# Editing a minibinder against macadamia TMV resistance protein N-like

The target is TMV resistance protein N-like from Macadamia integrifolia, possibly a single domain of it. Its site combines hydrophobic helix and strand surfaces with charged residues and neighbouring loops.

Target sequence: MATTAPTVVPFSSTSSSTFQWNVFLSFRGEDTRDNFTSHLYAALVREGIQTFKDDEGLRKGELISKALEKAIKGSKISIIIFSRNYANSRWCLNELALIMEFWKKNGQKVIPVFLKGVDQLDVQHQKESFGEAFGEHEKNFDPETVERWRSTLRAAAQLSGWSSSDFRSLLPLR

Starting binder, 66 residues: DDDDDEEEVKYLIKEVGGDPSFYSPRLIKYLKFLIKNPDGIDGLKYLSVDEVVLFIKVLLRYMEKQ

Here is the predicted structure of the unmutated complex.
């Protein structure tokens, strides 16, 4: 009696950890100048967590550089800071699409964070400020690109994550 | 299953220098969700920056053990 060879691809068959970074931080710089993202970054660095902070400042053409792609691929965890104007930037959307691709292929962890005023359902269904952003994208980009971005946001918003809406200190003081 | 996973999370907290008795059962359960893979849930996840950092340390330790 012949035994068929197993064809199961185990989850643990993802490539071994040659990660240069513990955390990749994806965010819209325009929105996060105030508190949460800067405090999170500082706290991660202070705790010795190797964190790549994507500097979106003066980028032209909104192309994903090879260095950025390497940083995303080389990060164990990607944290996505969904802020009011995140989806206005096609650069952020292209970055997110790449992050979600590595989540699918390599099993890297992705953690969405929904800042104050950003509801998970608004991201998932492109409502409110996200709806406004996609109203503009539909005028400026082909439908296939727009649908790729919408699908990416839907998938990312459904991941386990957290909201900063109650981002008051939970310190035991007072 | 859930009990085993929650004990694993408490153990990981100890390994990264934390004290699991400082954290509510809701936080322990939430850390379990985040570690166990993203099925997409938006439950009781209102974490301080310090709690996010704790979670990241725990998750990194968990991934090292796998």
């Amino acid at each position: 009696m012949a035994t068929t060879a197993p064809t199961v691809v185990p989850f643990s068959s993802t490539s071994s950890s040659t990660f240069q970074w513990n955390v990749f931080l994806s965010f819209r710089g325009e929105d996060t100048r105030d508190n949460f993202t800067s405090h999170l970054y500082a706290a991660l660095v202070r705790e010795g967590i190797q964190t790549f902070k994507d500097d979106e400042g003066l980028r032209k053409g909104e192309l994903i550089s090879k260095a950025l792609e390497k940083a995303i691929k080389g990060s164990k965890i990607s944290i996505i800071i969904f802020s009011r104007n995140y989806a206005n930037s096609r650069w952020c959307l292209n970055e997110l699409a790449l992050i979600m691709e590595f989540w699918k292929k390599n099993g890297q962890k992705v953690i969405p964070v929904f800042l104050k005023g950003v509801d998970q359902l608004d991201v998932q269904h492109q409502k409110e400020s996200f709806g406004e952003a996609f109203g503009e994208h539909e005028k400026n980009f082909d439908p296939e690109t727009v649908e790729r971005w919408r699908s990416t946001l839907r998938a990312a918003a459904q991941l386990s994550g957290w909201s900063s809406s109650d981002f008051r200190s939970l310190l035991p003081l007072r | 299953d859930d009990d085993d996973d929650e004990e694993e999370v408490k153990y990981l907290i100890k390994e990264v220098g934390g004290d699991p008795s400082f954290y509510s059962p809701r936080l322990i359960k939430y850390l379990k969700f985040l570690i166990k893979n993203p099925d997409g849930i938006d439950g009781l996840k209102y974490l301080s920056v310090d709690e996010v950092v704790l979670f990241i340390k725990v998750l990194l330790r968990y991934m090292e053990k796998q």

The binder initially engages mainly through helix 3, with further contacts from helix 2 and the loop between them. All structures and binding changes are computational predictions, unconfirmed by measurement. Each mutant is made from and compared with the template, the best design so far.

## M63E

Binder M63, in helix 3, rests against target I77 and K109. Glutamate here is predicted to diminish binding, and the edit is dropped. E63 holds no stable contact, suggesting that nonpolar packing matters more than a possible charge pair with the lysine.

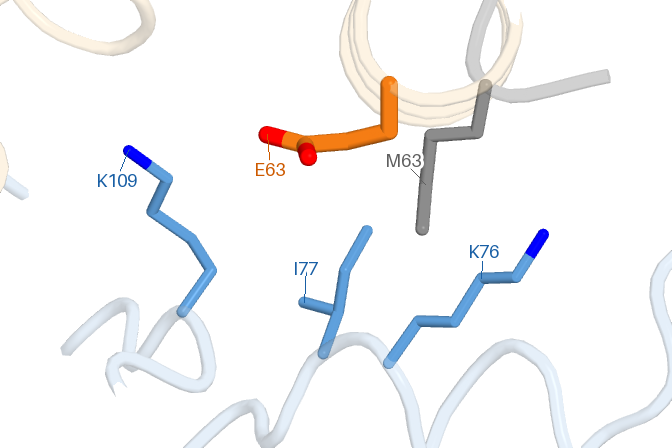
M63E near target K76, I77 and K109, with the old side chain gray, the new one orange and target residues blue. Only one of the repeated predictions is pictured each time, with dashes for its possible hydrogen bonds; a bond that most other predictions lack is treated as absent in the text.

## I41V + L47V

In the binder loop, I41 grazes target S160, and L47 grazes W162, S163 and F167. With both shortened to valine, predicted binding is essentially unchanged and the template stays. The binder shifts, but the contacts remain marginal: V41 with target L159 and S160, V47 with F36.

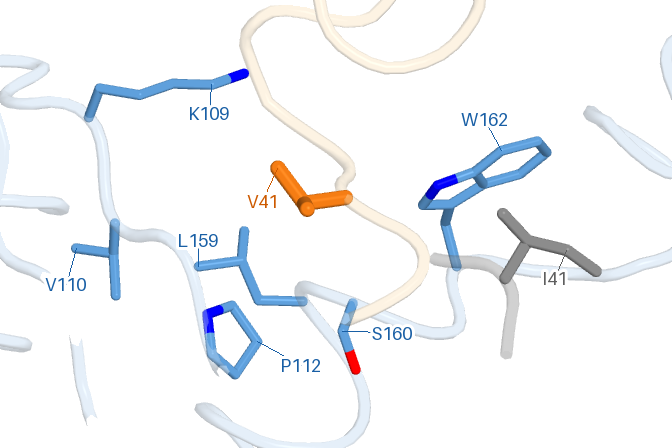
I41V with target K109, P112, L159 and S160, the old binder overlaid on the new pose.

## K57E

Binder K57, in helix 3, forms a salt bridge with target E47 and lies against I49. Reversing its charge is predicted to impair binding severely. No reliable pose emerges, plausibly because repulsion replaces the salt bridge.

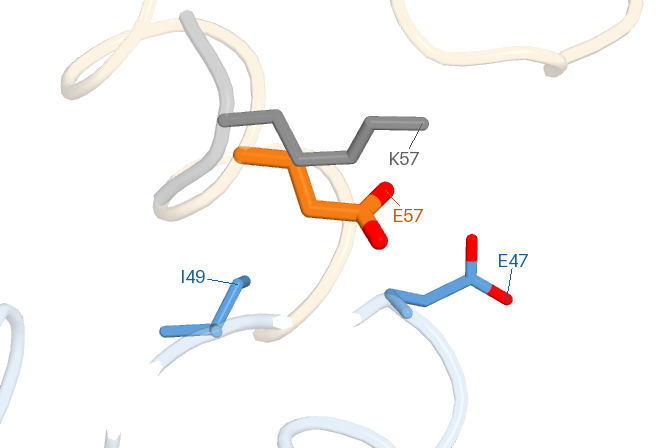
K57E with target E47 and I49.

## P38T + Y46D

Binder loop residue P38 brushes target S160, while Y46 leans on S163. Predicted binding is about the same, and neither edit is kept. In a shifted pose, T38 brushes target K109 and D46 has no steady partner, so the tyrosine contact appears dispensable.

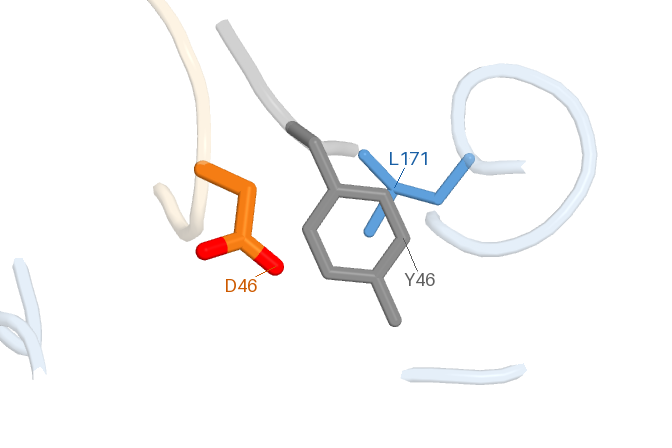
Y46D with target L171, the old binder overlaid on the new pose.

## I56Q

Binder I56, in helix 3, nestles among target L44, I49, I77 and I79. Glutamine is predicted to diminish binding sharply. The binder cannot be placed confidently, probably because a polar amide finds few hydrogen-bond partners in this aliphatic patch.

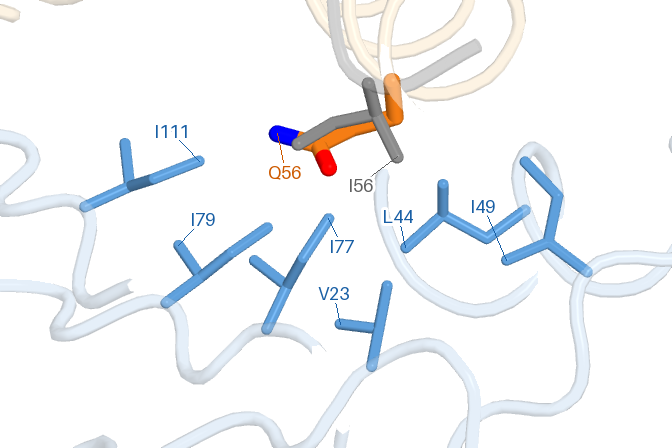
I56Q with target V23, L44, I49, I77, I79 and I111.

## V52Y + V53K

On binder helix 3, V52 contacts target L40, and V53 contacts target A43, L44 and E47. Predicted binding is greatly reduced. There is no dependable pose; the larger side chains may crowd the target helix, though their effects cannot be separated.

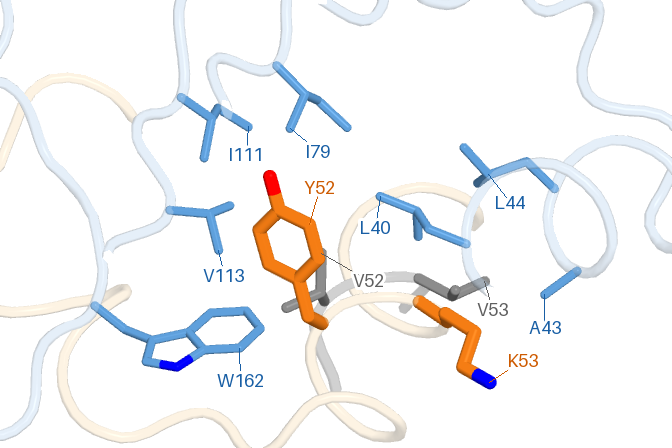
V52Y + V53K with target L40, A43, L44 and W162.

## L47N + E64F

Binder loop residue L47 lightly touches target W162, S163 and F167, and E64 in helix 3 just reaches target K76. The pair is predicted to impair binding strongly. The pose becomes uncertain, and such faint original contacts do not explain the loss.

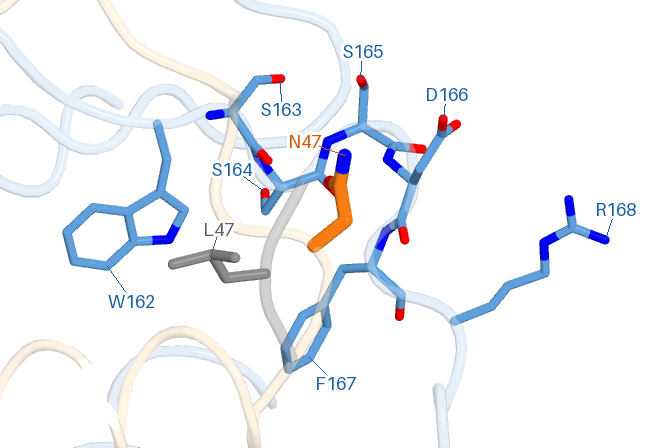
L47N with target W162, S163 and F167, the mutant overlaid on the template's pose.

## P38S + S48F

Binder loop residues P38 and S48 skim target S160 and F167, respectively. With these edits, predicted binding is reduced. The binder moves, S38 hydrogen-bonds to target K109, and F48 finds no lasting contact. Contacts form with target S160, W162 and L170, while binder V53 leaves target E47. Added contacts alone evidently do not ensure a better prediction.

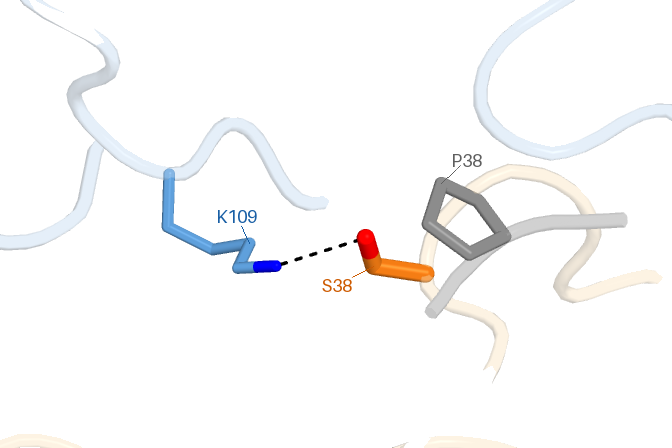
P38S with target K109, the old binder overlaid on the new pose.

## P38I + V52L

Binder P38 grazes target S160 from the loop, and V52 meets target L40 from helix 3. Predicted binding is roughly unchanged, so the template stands. After a shift, I38 meets target K109, L52 meets W162, and polar links form with target W103, K109 and K76. Lost helix 3 packing against target L40, A43 and I79 may offset these gains.

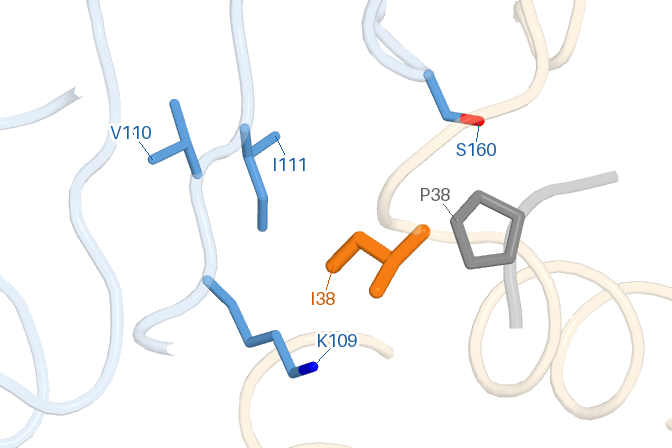
P38I with target K109, V110, I111 and S160, the old binder overlaid on the new pose.

## F55W + M63L

In binder helix 3, F55 sits on target I111, and M63 on I77 and K109. Together the edits are predicted to diminish binding. W55 lies against target W162 instead, and L63 only skims K76, I77 and K109. Looser strand packing may be responsible, but neither edit is isolated.

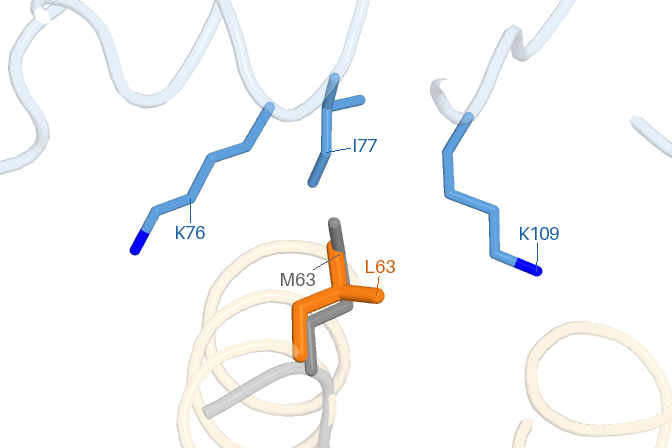
M63L with target K76, I77 and K109.

## K57P

Proline replaces the binder lysine that pairs with target E47 and touches I49. Predicted binding is reduced. No trustworthy pose results; proline cannot form the salt bridge and may also distort helix 3.

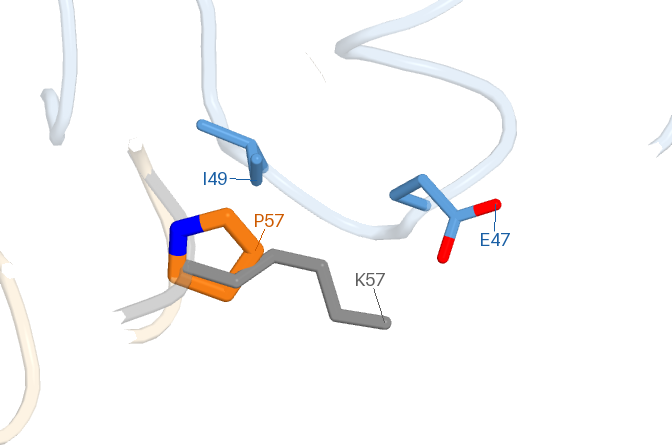
K57P with target E47 and I49.

## K57T

The same binder lysine, beside target E47 and I49, becomes a short, neutral threonine. This is predicted to impair binding severely. The pose is again unresolved, and all three replacements point to a need for lysine's charge and reach.

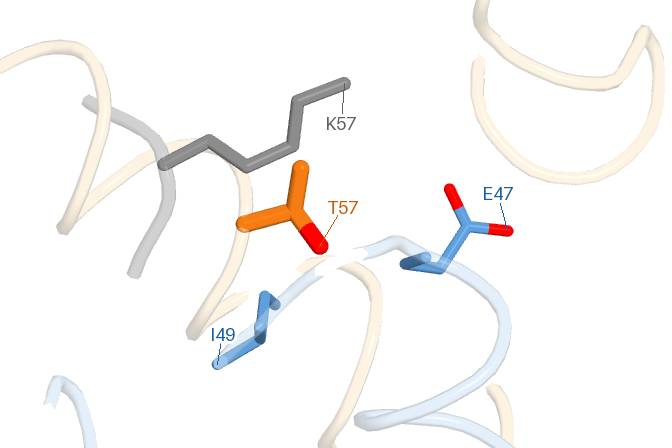
K57T with target E47 and I49.

## D42N + K45S

In the binder loop, D42 has no stable contact, while K45 shares a backbone hydrogen bond with target S163. Predicted binding is effectively unchanged, leaving the starting design as template. S45 keeps the bond, which needs no particular side chain. N42 brushes target Q120, S160 and G161, and binder M63 loses target K109.

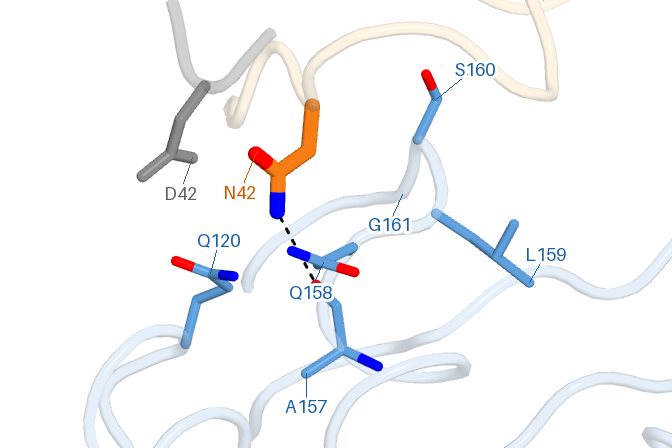
D42N with target Q120, S160 and G161, the old binder overlaid on the new pose.

## D42V

Binder loop residue D42, without a steady target partner, becomes valine. The edit is predicted to boost binding greatly, and this mutant becomes the template.

V42 itself only grazes target P112 and L159, but the pose changes. The binder's P38 backbone now hydrogen-bonds to target K109, binder I41 settles on target W103, and binder L44 on target I111, although binder V53 leaves target E47. Valine, being nonpolar and suited to extended backbones, may act indirectly by helping the loop lie along the target strand, which asparagine apparently does not.

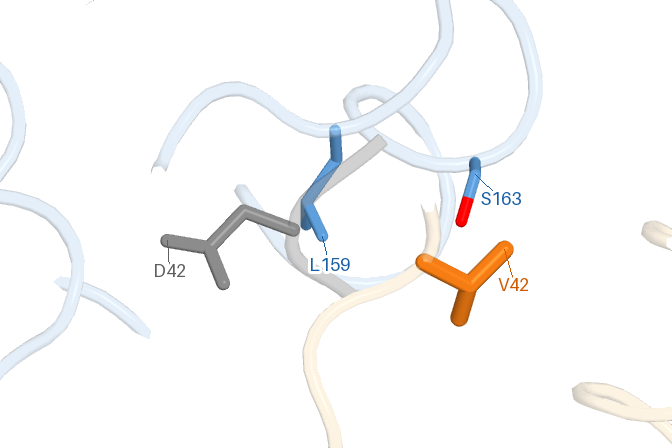
D42V with target L159 and S163, the old binder overlaid on the new pose.

## L47Q

In the new template, binder loop residue L47 lightly touches target F36. Glutamine is predicted to impair binding and is not retained. Q47 keeps that slight touch, and helix 3 even gains contacts with target K76 and K109, so the contacts leave the decline unexplained.

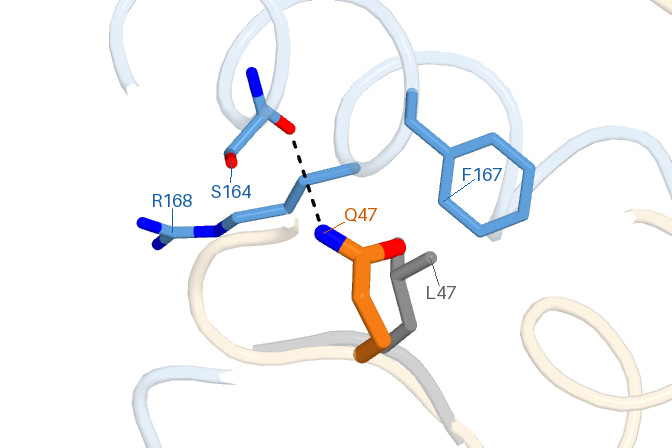
L47Q with target S164, F167 and R168.

## L34K + L44F

Binder L34, in helix 2, skims target I111. Binder L44, in the loop, rests on target I111 and V113 and makes backbone hydrogen bonds with P112 and F114. Predicted binding is sharply reduced. In an altered pose, K34 brushes target S160 and G161, F44 moves to target L170, and loop contacts with target W103, K109 and P112 are lost. Either edit could be dislodging the loop.

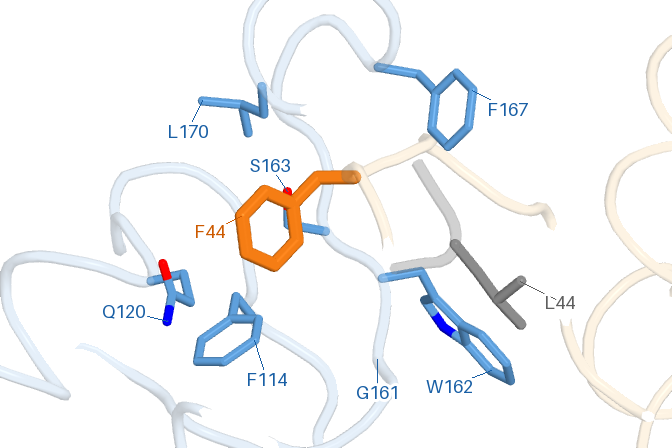
L44F with target F114, W162, F167 and L170, the old binder overlaid on the new pose.

## L34F + M63L

Binder L34 just reaches target I111 from helix 2, and M63 lies on target I77 and K109 from helix 3. Predicted binding is improved, and both edits join the template. F34 grazes target K109, L63 preserves the methionine's contacts, and binder D39 gains a salt bridge to K109. A better fit around that lysine may explain the gain. Neither edit can be credited alone, and the decline with F55W + M63L suggests that context matters.

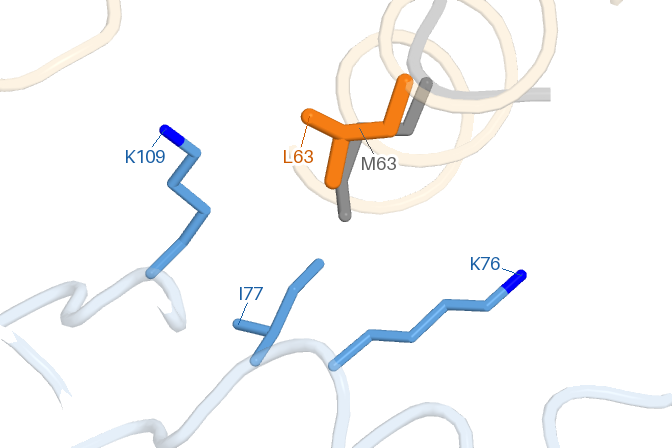
M63L with target K76, I77 and K109.

## P38D + F55Y

The backbone of binder loop residue P38 hydrogen-bonds to target K109, while F55 in helix 3 covers target I111. These edits are predicted to diminish binding greatly and are discarded. D38 bonds to target W103 and pairs with K109, but the binder shifts: D39 loses its links to those residues, and I41 leaves target M100. Y55, like W55 earlier, trades target I111 for W162. New contacts with target S160 and S163 apparently cannot compensate.

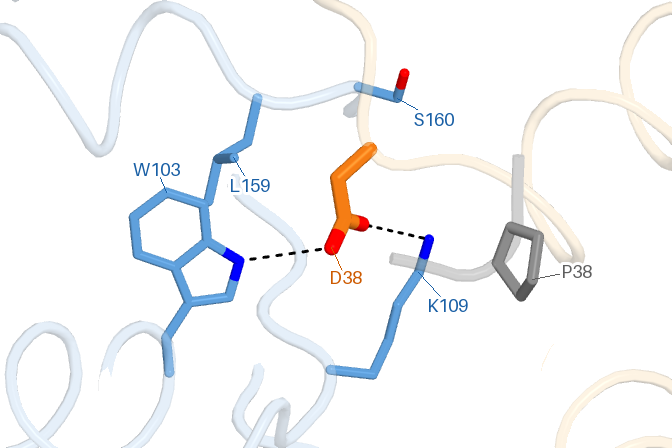
P38D with target W103, K109, L159 and S160, the old binder overlaid on the new pose.

## D42V + L34F + M63L: the final design

The best design carries these three edits and is predicted to bind far better than the start, with a confidently modelled interface.

Final sequence: DDDDDEEEVKYLIKEVGGDPSFYSPRLIKYLKFFIKNPDGIVGLKYLSVDEVVLFIKVLLRYLEKQ

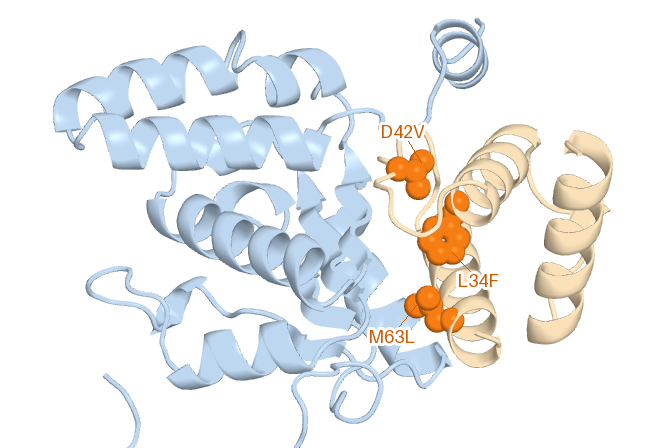
The final complex, with the target pale blue, the binder pale orange and side chains that differ from the start as orange spheres.

The predictions favor a hydrophobic face on binder helix 3. Compact V49, V52 and V53 meet the target helix around L40 and A43, while aliphatic I56, L59, L60 and L63 gather around target I77. Binder F55 covers target I111, and K57 supplies a long, positive partner for target E47.

They also favor valine at binder position 42, with the loop lying along the target strand. There, binder L44 provides aliphatic packing and backbone pairing, I41 lies against target M100, W103, V110 and P112, and acidic D39 pairs with target K109. From helix 2, aromatic Y30 and F33 cover target S160 to W162.

The predictions disfavor replacing binder K57 or putting polar residues at binder positions 47, 56 and 63. Less certainly, since these edits come in pairs, they disfavor larger aromatics at 44, 52 and 55, lysine at 34 or 53, and aspartate at 38.